Substitutions in a nanobody against a TonB C-terminal domain-containing protein

The target is a TonB C-terminal domain-containing protein from Gammaproteobacteria.

Target sequence: MDNYLSRLHRHLSEHFKYPRRAKRRNIEGTPVVEFELDRNGKLISSNLSGSSDERLLDEAALAFIKESEPMPPVPDSMKGDRFSYTIPIRYELK

Starting nanobody sequence: QVQLQESGGGLVQAGGSLRLSCAASEHTSSFYALGWFRQAPGKEREFVAAIFVRFDATYYADSVKGRFTISRDNAKRTQYLQMSSLKPEDTAVYYCAAMRRAATLYTEENYDYWGQGTQVTVSS

A model of the two together, with the target as the first chain:
């Protein structure tokens, strides 16, 4: 089990917000964001690797990743200085 | 309160497959995480698999990694455990569980809701 990845997901979930306009309009989707972190959890880059076909959700997903900075620091046990992740973000309603 | 009910257990020969289902009284999107645990006779209940709902991220115990797949269907209010390449060591009562608040996924005490369990028996 990847201990850092689970901490990263928990951190992101604590910052997650459903856009009010999308929620009011019952807009759902799953944009996919690719991003890179340095060892301190600072965002090096991010991009949309998969569109939800809803521009509002695609833009919200990219903003969400940027607004979640700083991410948890990467532990010394993981080698390297750039760490890439690809995350689907499920915007689902009841 | 939230109710969970497992189904799909049974007797299967080693190398076989089973799919467990867990029906919930709420949509799966209302939970932080969904999980499966199992308890073999004379042993403590152990973590099997979990899915982190928001990011569709899956986690598995080392003993089942590559053989079991957890998934969910929000519209059907159901989570699933697809078990393949079953071994006699997989024989246990399997429990589904759900967690409302963010916490460590492999710790059973963090799960708020539990099913009653379904027996899986793998014959050699």
């Amino acid at each position: 089990m990847d201990n850092y990845l689970s901490r990263l997901h928990r951190h992101l979930s604590e910052h997650f917000k459903y856009p009010r306009r999308a929620k009011r309009r019952n807009i759902e989707g799953t944009p996919v964001v690719e991003f890179e972190l340095d060892r301190n959890g600072k965002l090096i880059s991010s991009n949309l690797s998969g569109s939800s076909d809803e521009r509002l959700l695609d833009e919200a997903a990219l903003a969400f990743i940027k607004e979640s900075e700083p991410m948890p620091p990467v532990p010394d046990s993981m080698k390297g200085d750039r760490f890439s992740y690809t995350i689907p973000i499920r915007y689902e309603l009841k | 309160q939230v109710q969970l009910q497992e189904s799909g257990g049974g007797l299967v020969q080693a190398g076989g497959s089973l799919r467990l289902s867990c029906a919930a009284s709420e949509h799966t999107s209302s939970f932080y995480a969904l999980g499966w645990f199992r308890q073999a006779p004379g042993k403590e209940r152990e973590f099997v698999a979990a899915i982190f709902v928001r990011f569709d991220a899956t986690y598995y115990a080392d003993s089942v990694k590559g053989r079991f797949t957890i998934s969910r269907d929000n519209a059907k209010r159901t989570q699933y455990l697809q078990m393949s390449s079953l071994k006699p060591e997989d024989t246990a009562v399997y429990y589904c569980a759900a967690m409302r608040r963010a916490a460590t996924l492999y710790t059973e005490e963090n799960y708020d809701y539990w099913g009653q369990g379904t027996q899986v028996t793998v014959s050699s």

No laboratory measurement of affinity supports any outcome below: structures and rankings alike were computed, and residues are numbered sequentially along each chain.

1. Variant A57V on the binder; predicted affinity decreased greatly relative to the reference, here the starting nanobody, which therefore stayed in place. Ala57 lies in CDR2, the second of the three binding loops, where it only grazed the target's His9. With valine there, the model could not settle on a way for the two proteins to dock. Valine is bulkier than alanine, so crowding beside His9 is a reasonable inference.

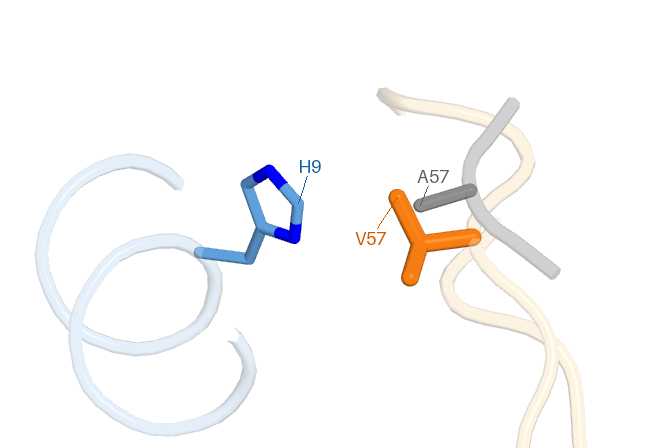
Close-up of A57V, with the old side chain in gray, the new one in orange and the target's His9 in blue. The close-ups each come from a single predicted structure, whose polar contacts are dashed; some don't hold up in repeat predictions, and the text doesn't count them.

2. The D56T variant's predicted binding to the target underperformed the reference by a plain margin, and the substitution was dropped. Asp56, also in CDR2, rested against the target's Arg90 and formed a salt bridge with it. Thr56 still touched Arg90 and hydrogen-bonded to it, but threonine carries no charge, so the salt bridge was gone. That loss probably explains much of the fall. Elsewhere, the binder's Phe52 lost its contact with the target's Ser13.

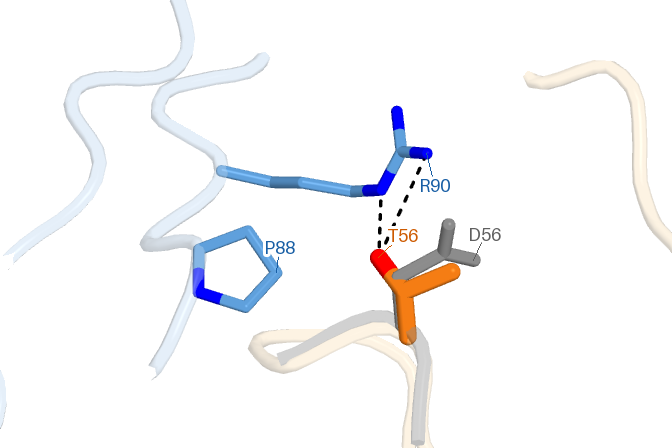
Close-up of D56T beside the target's Pro88 and Arg90.

3. Should the binder carry H27E, its affinity for the target would be expected to fall sharply; the reference was kept. His27 sits in CDR1, against the target's Lys94. Glutamate's negative charge might have been expected to suit a lysine, yet the modelled complex lost its definition and no dependable contact remained at this position. Simple charge pairing does not account for the result, and the contacts offer no other reason.

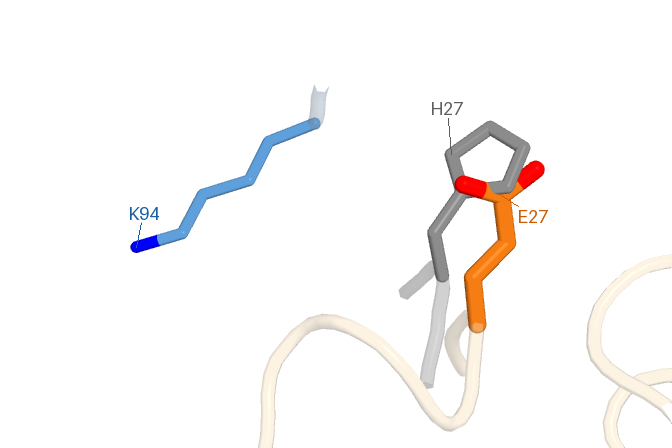
Close-up of H27E beside the target's Lys94.

4. Variant F52M on the binder; predicted affinity increased greatly relative to the reference, so Met52 was carried forward. In CDR2, Phe52 had lain against the target's His9, Arg10 and Ser13. Met52 kept His9 and Ser13 but gave up Arg10, while the binder's Ala57 gained a firmer contact with His9. Methionine is nonpolar like phenylalanine but more flexible, which may have helped it settle here. The contacts alone would not have foretold so large a gain.

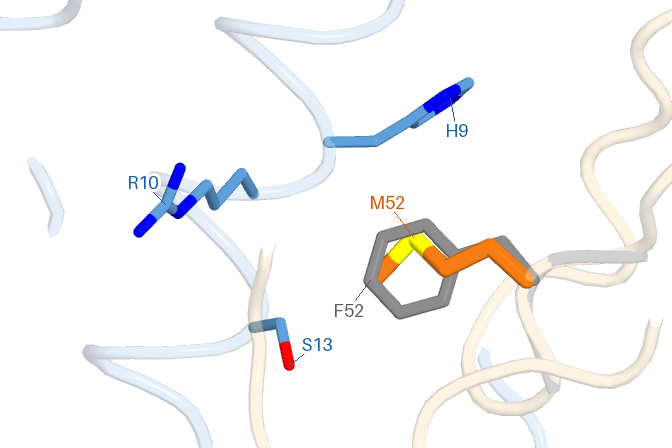
Close-up of F52M beside the target's His9, Arg10 and Ser13.

5. The M52F/R101K/T107I variant's predicted binding to the target underperformed the reference by a wide margin, and none of the three substitutions was kept. M52F restored the original phenylalanine, which now met the target's Ser6 and His9 rather than His9 and Ser13. Residues 101 and 107, both in CDR3, had no lasting contact with the target before or after. The return to Phe52 reversed the gain just seen and may have contributed, but the three changes were not separated here.

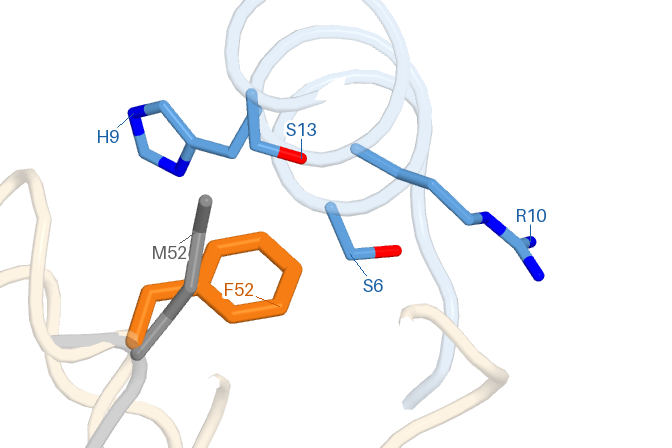
Close-up of M52F, from the variant M52F/R101K/T107I, beside the target's Ser6, His9, Arg10 and Ser13.

6. Should the binder carry T104D, its affinity for the target would be expected to hold about steady; the reference, still with Met52, was retained. Thr104 in CDR3 made only a glancing contact with the target's Arg10, and Asp104 did the same. Aspartate's negative charge could in principle favor an arginine, but so slight a contact probably gave it little influence.

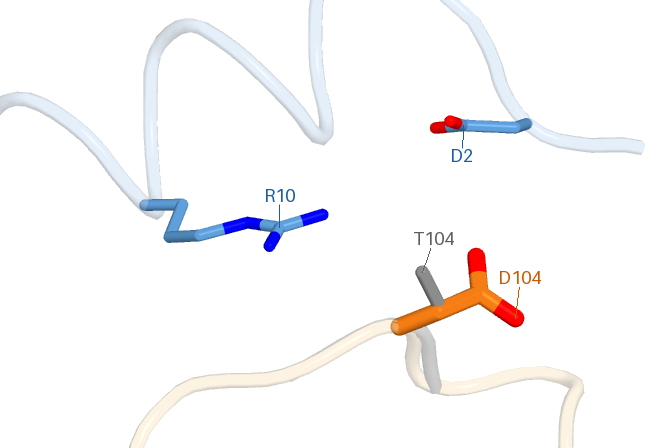
Close-up of T104D beside the target's Asp2 and Arg10.

7. Variant D56Q on the binder; predicted affinity decreased greatly relative to the reference, which was unchanged. Asp56 again began with its salt bridge to the target's Arg90. Glutamine is polar but neutral, so it could not replace that charge pairing, and the predicted complex became too uncertain to read contacts from. The missing negative charge is the likeliest reason, as it was for threonine, though it does not explain why glutamine fared worse.

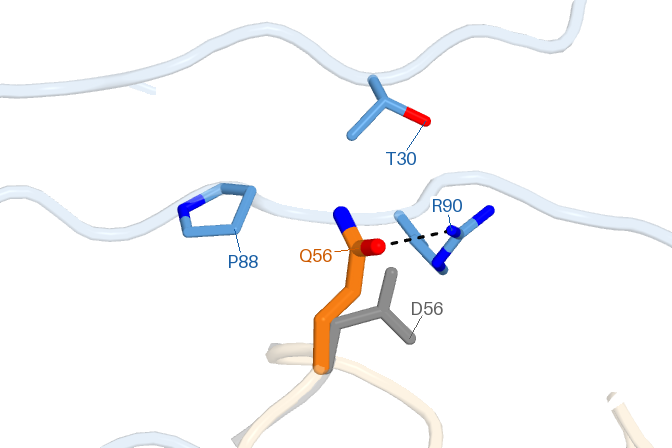
Close-up of D56Q beside the target's Thr30, Pro88 and Arg90.

8. The R54Q variant's predicted binding to the target underperformed the reference plainly, so Arg54 stayed. This CDR2 residue lay against the target's Phe16, shared a backbone-to-backbone hydrogen bond with Arg90, and used its side chain for another hydrogen bond to Arg90's backbone. Gln54 reproduced all of these in the model, so the listed contacts do not explain the decline. Glutamine is shorter and uncharged, and either difference might matter.

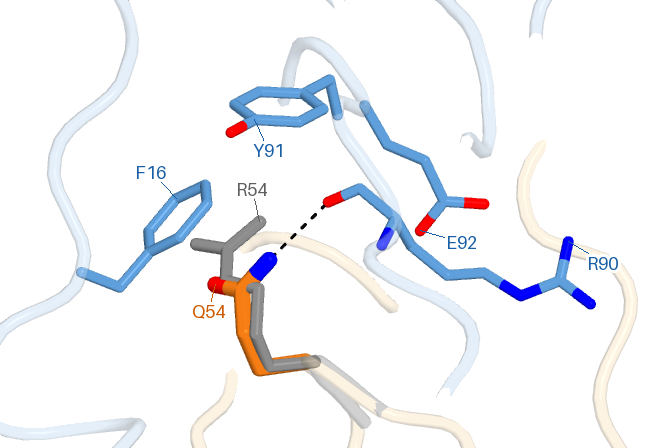
Close-up of R54Q beside the target's Phe16, Arg90, Tyr91 and Glu92.

9. Should the binder carry M52F/R101K/T104D, its affinity for the target would be expected to fall, by a plain amount; the reference held its place. Phe52 touched the target's His9 and Arg10, where Met52 had touched His9 and Ser13. Lys101, like Arg101, found no lasting partner, and Asp104 grazed Arg10 just as Thr104 had. T104D had been nearly neutral alone, which points suspicion toward the other two changes or their combination without settling the matter.

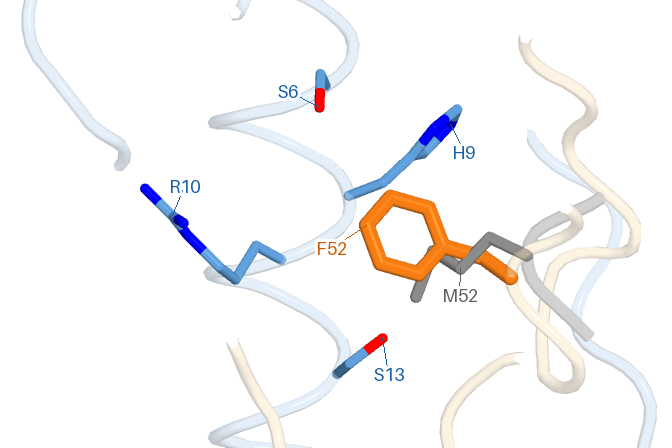
Close-up of M52F, from the variant M52F/R101K/T104D, beside the target's Ser6, His9, Arg10 and Ser13.

10. Variant H27Q/S29E/R54I on the binder; predicted affinity decreased greatly relative to the reference, and all three substitutions were discarded. In the reference, His27 met the target's Lys94, Ser29 in CDR1 met Glu92, and Arg54 met Phe16 and Arg90. None of these contacts could be read reliably in the variant. Glu29 would bring a negative charge toward the negative Glu92, a plausible source of repulsion, but the individual effects remain unresolved.

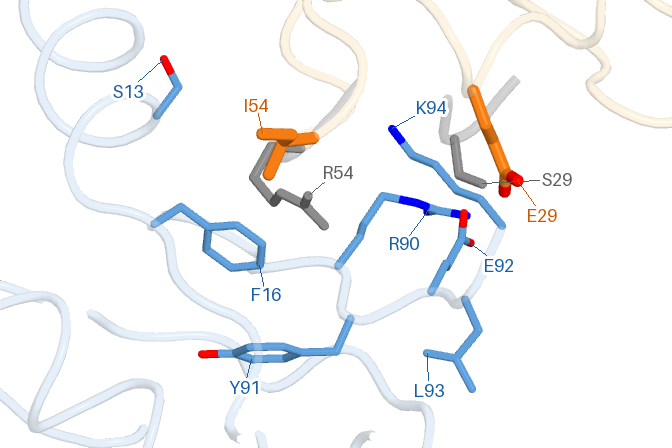
Close-up of S29E and R54I, from the variant H27Q/S29E/R54I, beside the target's Ser13, Phe16, Arg90, Tyr91, Glu92, Leu93 and Lys94.

11. The D56S variant's predicted binding to the target underperformed the reference by a plain margin, and Asp56 was retained. Serine kept a hydrogen bond to the target's Arg90 but lost both the salt bridge and the closer packing. Like threonine and glutamine, it is polar without being charged. The shared inference is that polarity alone is a poor substitute for aspartate's negative charge opposite this arginine.

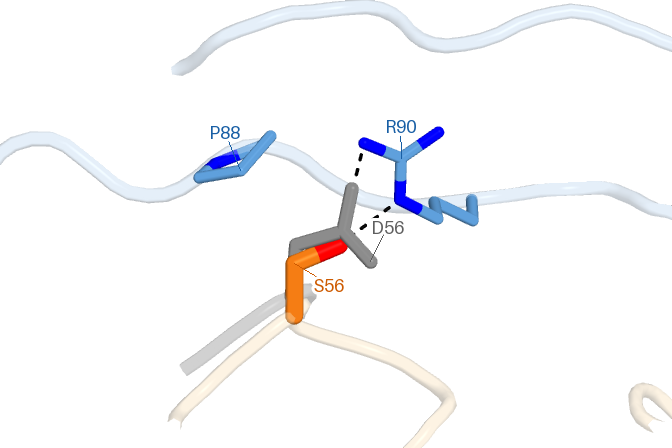
Close-up of D56S beside the target's Pro88 and Arg90.

12. Should the binder carry Y32N/M52F/T104D, its affinity for the target would be expected to rise, by a plain amount; all three substitutions were carried forward. In CDR1, Tyr32 had rested on the target's Ser13, which Asn32 only brushed. Phe52 now met His9, Arg10 and Ser13, and Asp104 still merely grazed Arg10. Elsewhere, the side chain of Ser29 gained a hydrogen bond to Leu93's backbone, and that of Tyr59 gained hydrogen bonds to the backbones of Leu5 and Ser6. Arg54 lost its side-chain hydrogen bond to Arg90's backbone. The new hydrogen bonds may underlie the gain, but no single substitution can claim it.

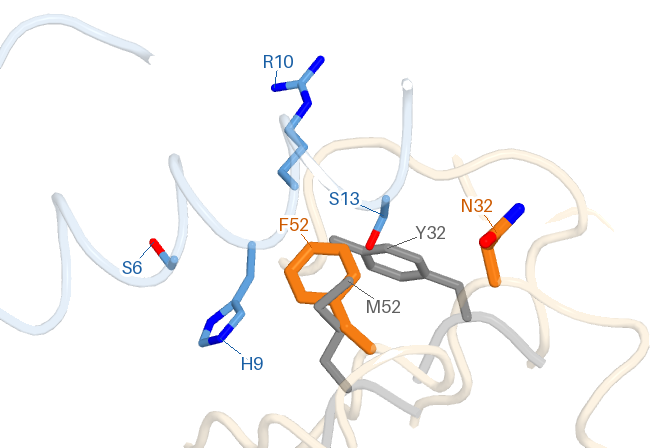
Close-up of Y32N and M52F, from the variant Y32N/M52F/T104D, beside the target's Ser6, His9, Arg10 and Ser13.

13. Variant R54Q on the binder; predicted affinity decreased greatly relative to the new reference, which kept Arg54. Gln54 again preserved the contact with the target's Phe16 and the backbone-to-backbone hydrogen bond with Arg90. What disappeared was a hydrogen bond from the side chain of the binder's Tyr59 to Ser6's backbone. That loss may have contributed, but it cannot explain the earlier decline with the same substitution. Arginine's length or charge seems to matter in a way these contacts do not capture.

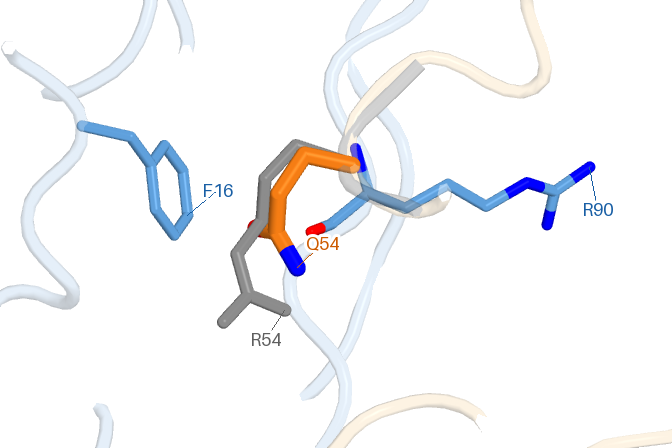
Close-up of R54Q, in the background carrying Asn32, Phe52 and Asp104, beside the target's Phe16 and Arg90.

14. The F52L/R54F/Y106W variant's predicted binding to the target underperformed the reference by a wide margin, and none of its substitutions was adopted. Phe52 had covered the target's His9, Arg10 and Ser13, Arg54 had met Phe16 and Arg90, and Tyr106 in CDR3 had just reached Ser6. The model gave no trustworthy placement for their replacements. R54F removed a positive charge and F52L an aromatic ring, but the combined result cannot apportion the damage.

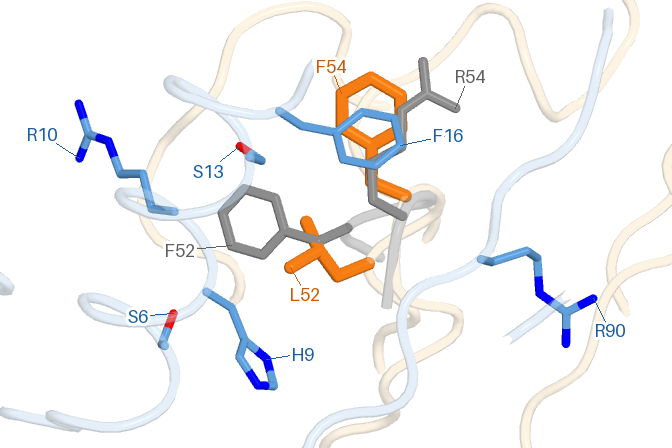
Close-up of F52L and R54F, from the variant F52L/R54F/Y106W, beside the target's Ser6, His9, Arg10, Ser13, Phe16 and Arg90.

15. Should the binder carry L105I, its affinity for the target would be expected to rise, by a plain amount; Ile105 was added to the reference. Residue 105 lies in CDR3 and made no lasting contact with the target as either leucine or isoleucine. The two side chains are equally nonpolar and differ only in shape, so any benefit may be indirect, perhaps through the loop itself. The contacts do not show how.

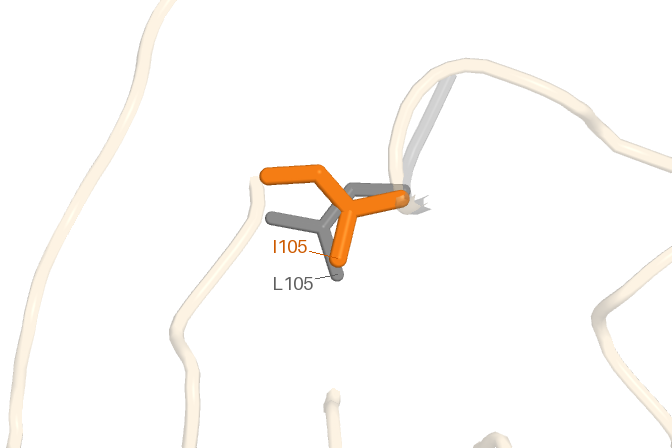
Close-up of L105I, with no target residue near enough to be drawn.

16. Variant S29K/R54K/F55R on the binder; predicted affinity decreased greatly relative to the reference, which passed on unaltered. Ser29 had met the target's Glu92 and hydrogen-bonded to Leu93's backbone, and Arg54 had met Phe16 and Arg90. Phe55 in CDR2 had filled a largely nonpolar patch made by His9, Leu12, Ser13, Phe64, Ile87 and Ile89. No reliable arrangement survived. Placing a charged arginine in that patch is a likely problem, though its share of the loss is unknown.

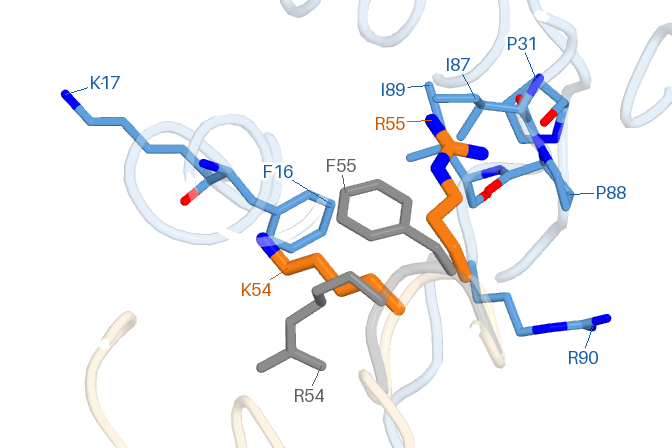
Close-up of R54K and F55R, from the variant S29K/R54K/F55R laid onto the reference's pose, beside the target's Phe16, Lys17, Pro31, Ile87, Pro88, Ile89 and Arg90.

17. The H27D/S29G/F55R variant's predicted binding to the target underperformed the reference by a wide margin, so His27, Ser29 and Phe55 remained. His27 had touched the target's Lys94. Glycine has no side chain with which to repeat Ser29's hydrogen bond to Leu93's backbone, and Arg55 again put a charge where an aromatic ring had met nonpolar residues. The model lost a clear view of the interface. Any of the three changes could have contributed.

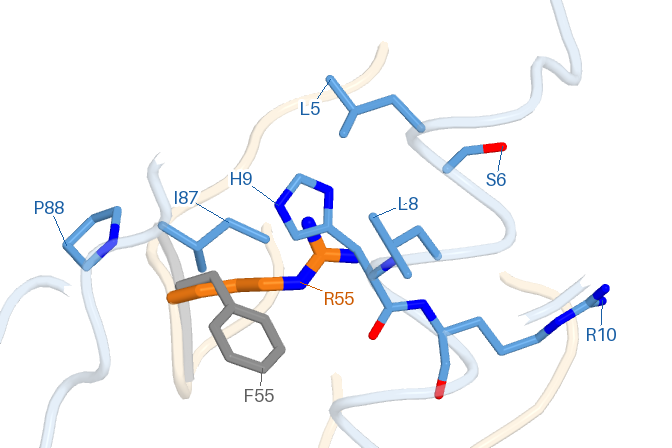
Close-up of F55R, from the variant H27D/S29G/F55R laid onto the reference's pose, beside the target's Leu5, Ser6, Leu8, His9, Arg10, Ile87 and Pro88.

18. Should the binder carry A102D, its affinity for the target would be expected to fall sharply; Ala102 was kept. This small CDR3 residue sat against the target's Ser13 and Glu14. Asp102 held on to Glu14 alone, which places two negative charges together, a probable source of repulsion. The binder's Asn74 gained a contact with Lys94, but Ser29 lost its hydrogen bond to Leu93's backbone.

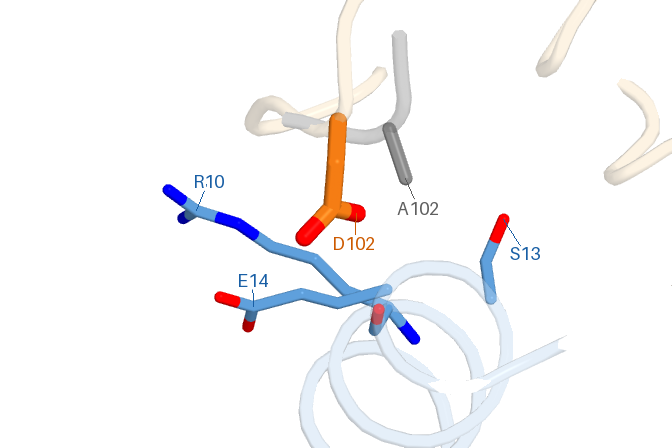
Close-up of A102D beside the target's Arg10, Ser13 and Glu14.

19. Variant F55G on the binder; predicted affinity decreased greatly relative to the reference, which again stood. Here Phe55 was changed alone. Glycine removed the whole side chain that had covered the target's His9, Leu12, Ser13, Phe64, Ile87 and Ile89, and the model could no longer place the binder with assurance. Losing that broad nonpolar contact is the likely reason.

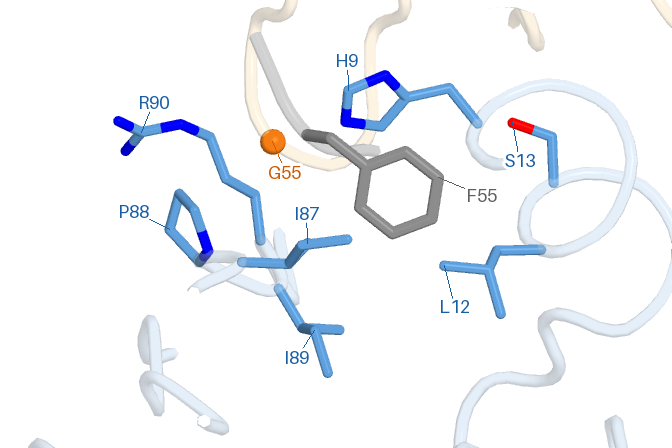
Close-up of F55G, laid onto the reference's pose, beside the target's His9, Leu12, Ser13, Ile87, Pro88, Ile89 and Arg90.

The overall best was the variant from paragraph 15. It differed from the starting nanobody by Y32N/T104D/L105I, with Phe52 back in its original place, and its predicted affinity was far higher than the start's.

Final nanobody sequence: QVQLQESGGGLVQAGGSLRLSCAASEHTSSFNALGWFRQAPGKEREFVAAIFVRFDATYYADSVKGRFTISRDNAKRTQYLQMSSLKPEDTAVYYCAAMRRAADIYTEENYDYWGQGTQVTVSS

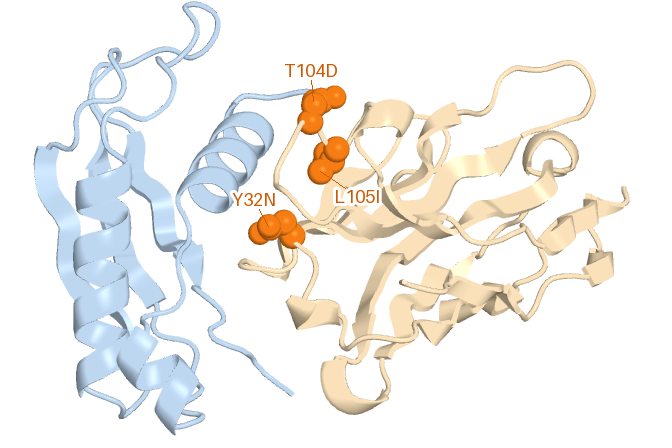
The whole final complex, with the target in pale blue, the binder in pale orange and the side chains that differ from the start shown as orange spheres.

What this target wants from a binder, so far as the predictions show, is a CDR2 loop that combines an aromatic anchor with well-placed charge. They favor phenylalanine at binder position 55, against the target's Leu12, Phe64, Ile87 and Ile89. Removing its side chain was costly even as a single change, and arginine appeared only in combinations that failed. At position 56 they favor aspartate, whose negative charge pairs with the target's Arg90; threonine, serine and glutamine all fell short. At position 54 they favor arginine, since glutamine lost ground twice, although the contacts do not say why.

Near the target's His9, a small residue is favored at position 57, where valine was too much. Position 52 accepts a large nonpolar side chain, but the choice between methionine and phenylalanine depended on the rest of the binder. In CDR3, position 102 favors small, uncharged alanine over aspartate, which would face the target's Glu14.

In CDR1, histidine is favored at position 27 over glutamate; glutamine and aspartate were tried there only alongside other changes. Serine at position 29 is worth keeping for its modelled contacts with Glu92 and Leu93, though it was never tested alone. Tyr59 also looks useful for its hydrogen bonds near the target's Leu5, Ser6 and His9, but it was never changed.

The gains outside these anchors are harder to turn into rules. Asn32 arrived with other substitutions, Asp104 was nearly neutral by itself, and Ile105 helped without touching the target. The predictions therefore favor preserving the CDR2 anchors first, avoiding added bulk at position 57 and negative charge near the target's Glu14, and testing quieter CDR3 positions one at a time.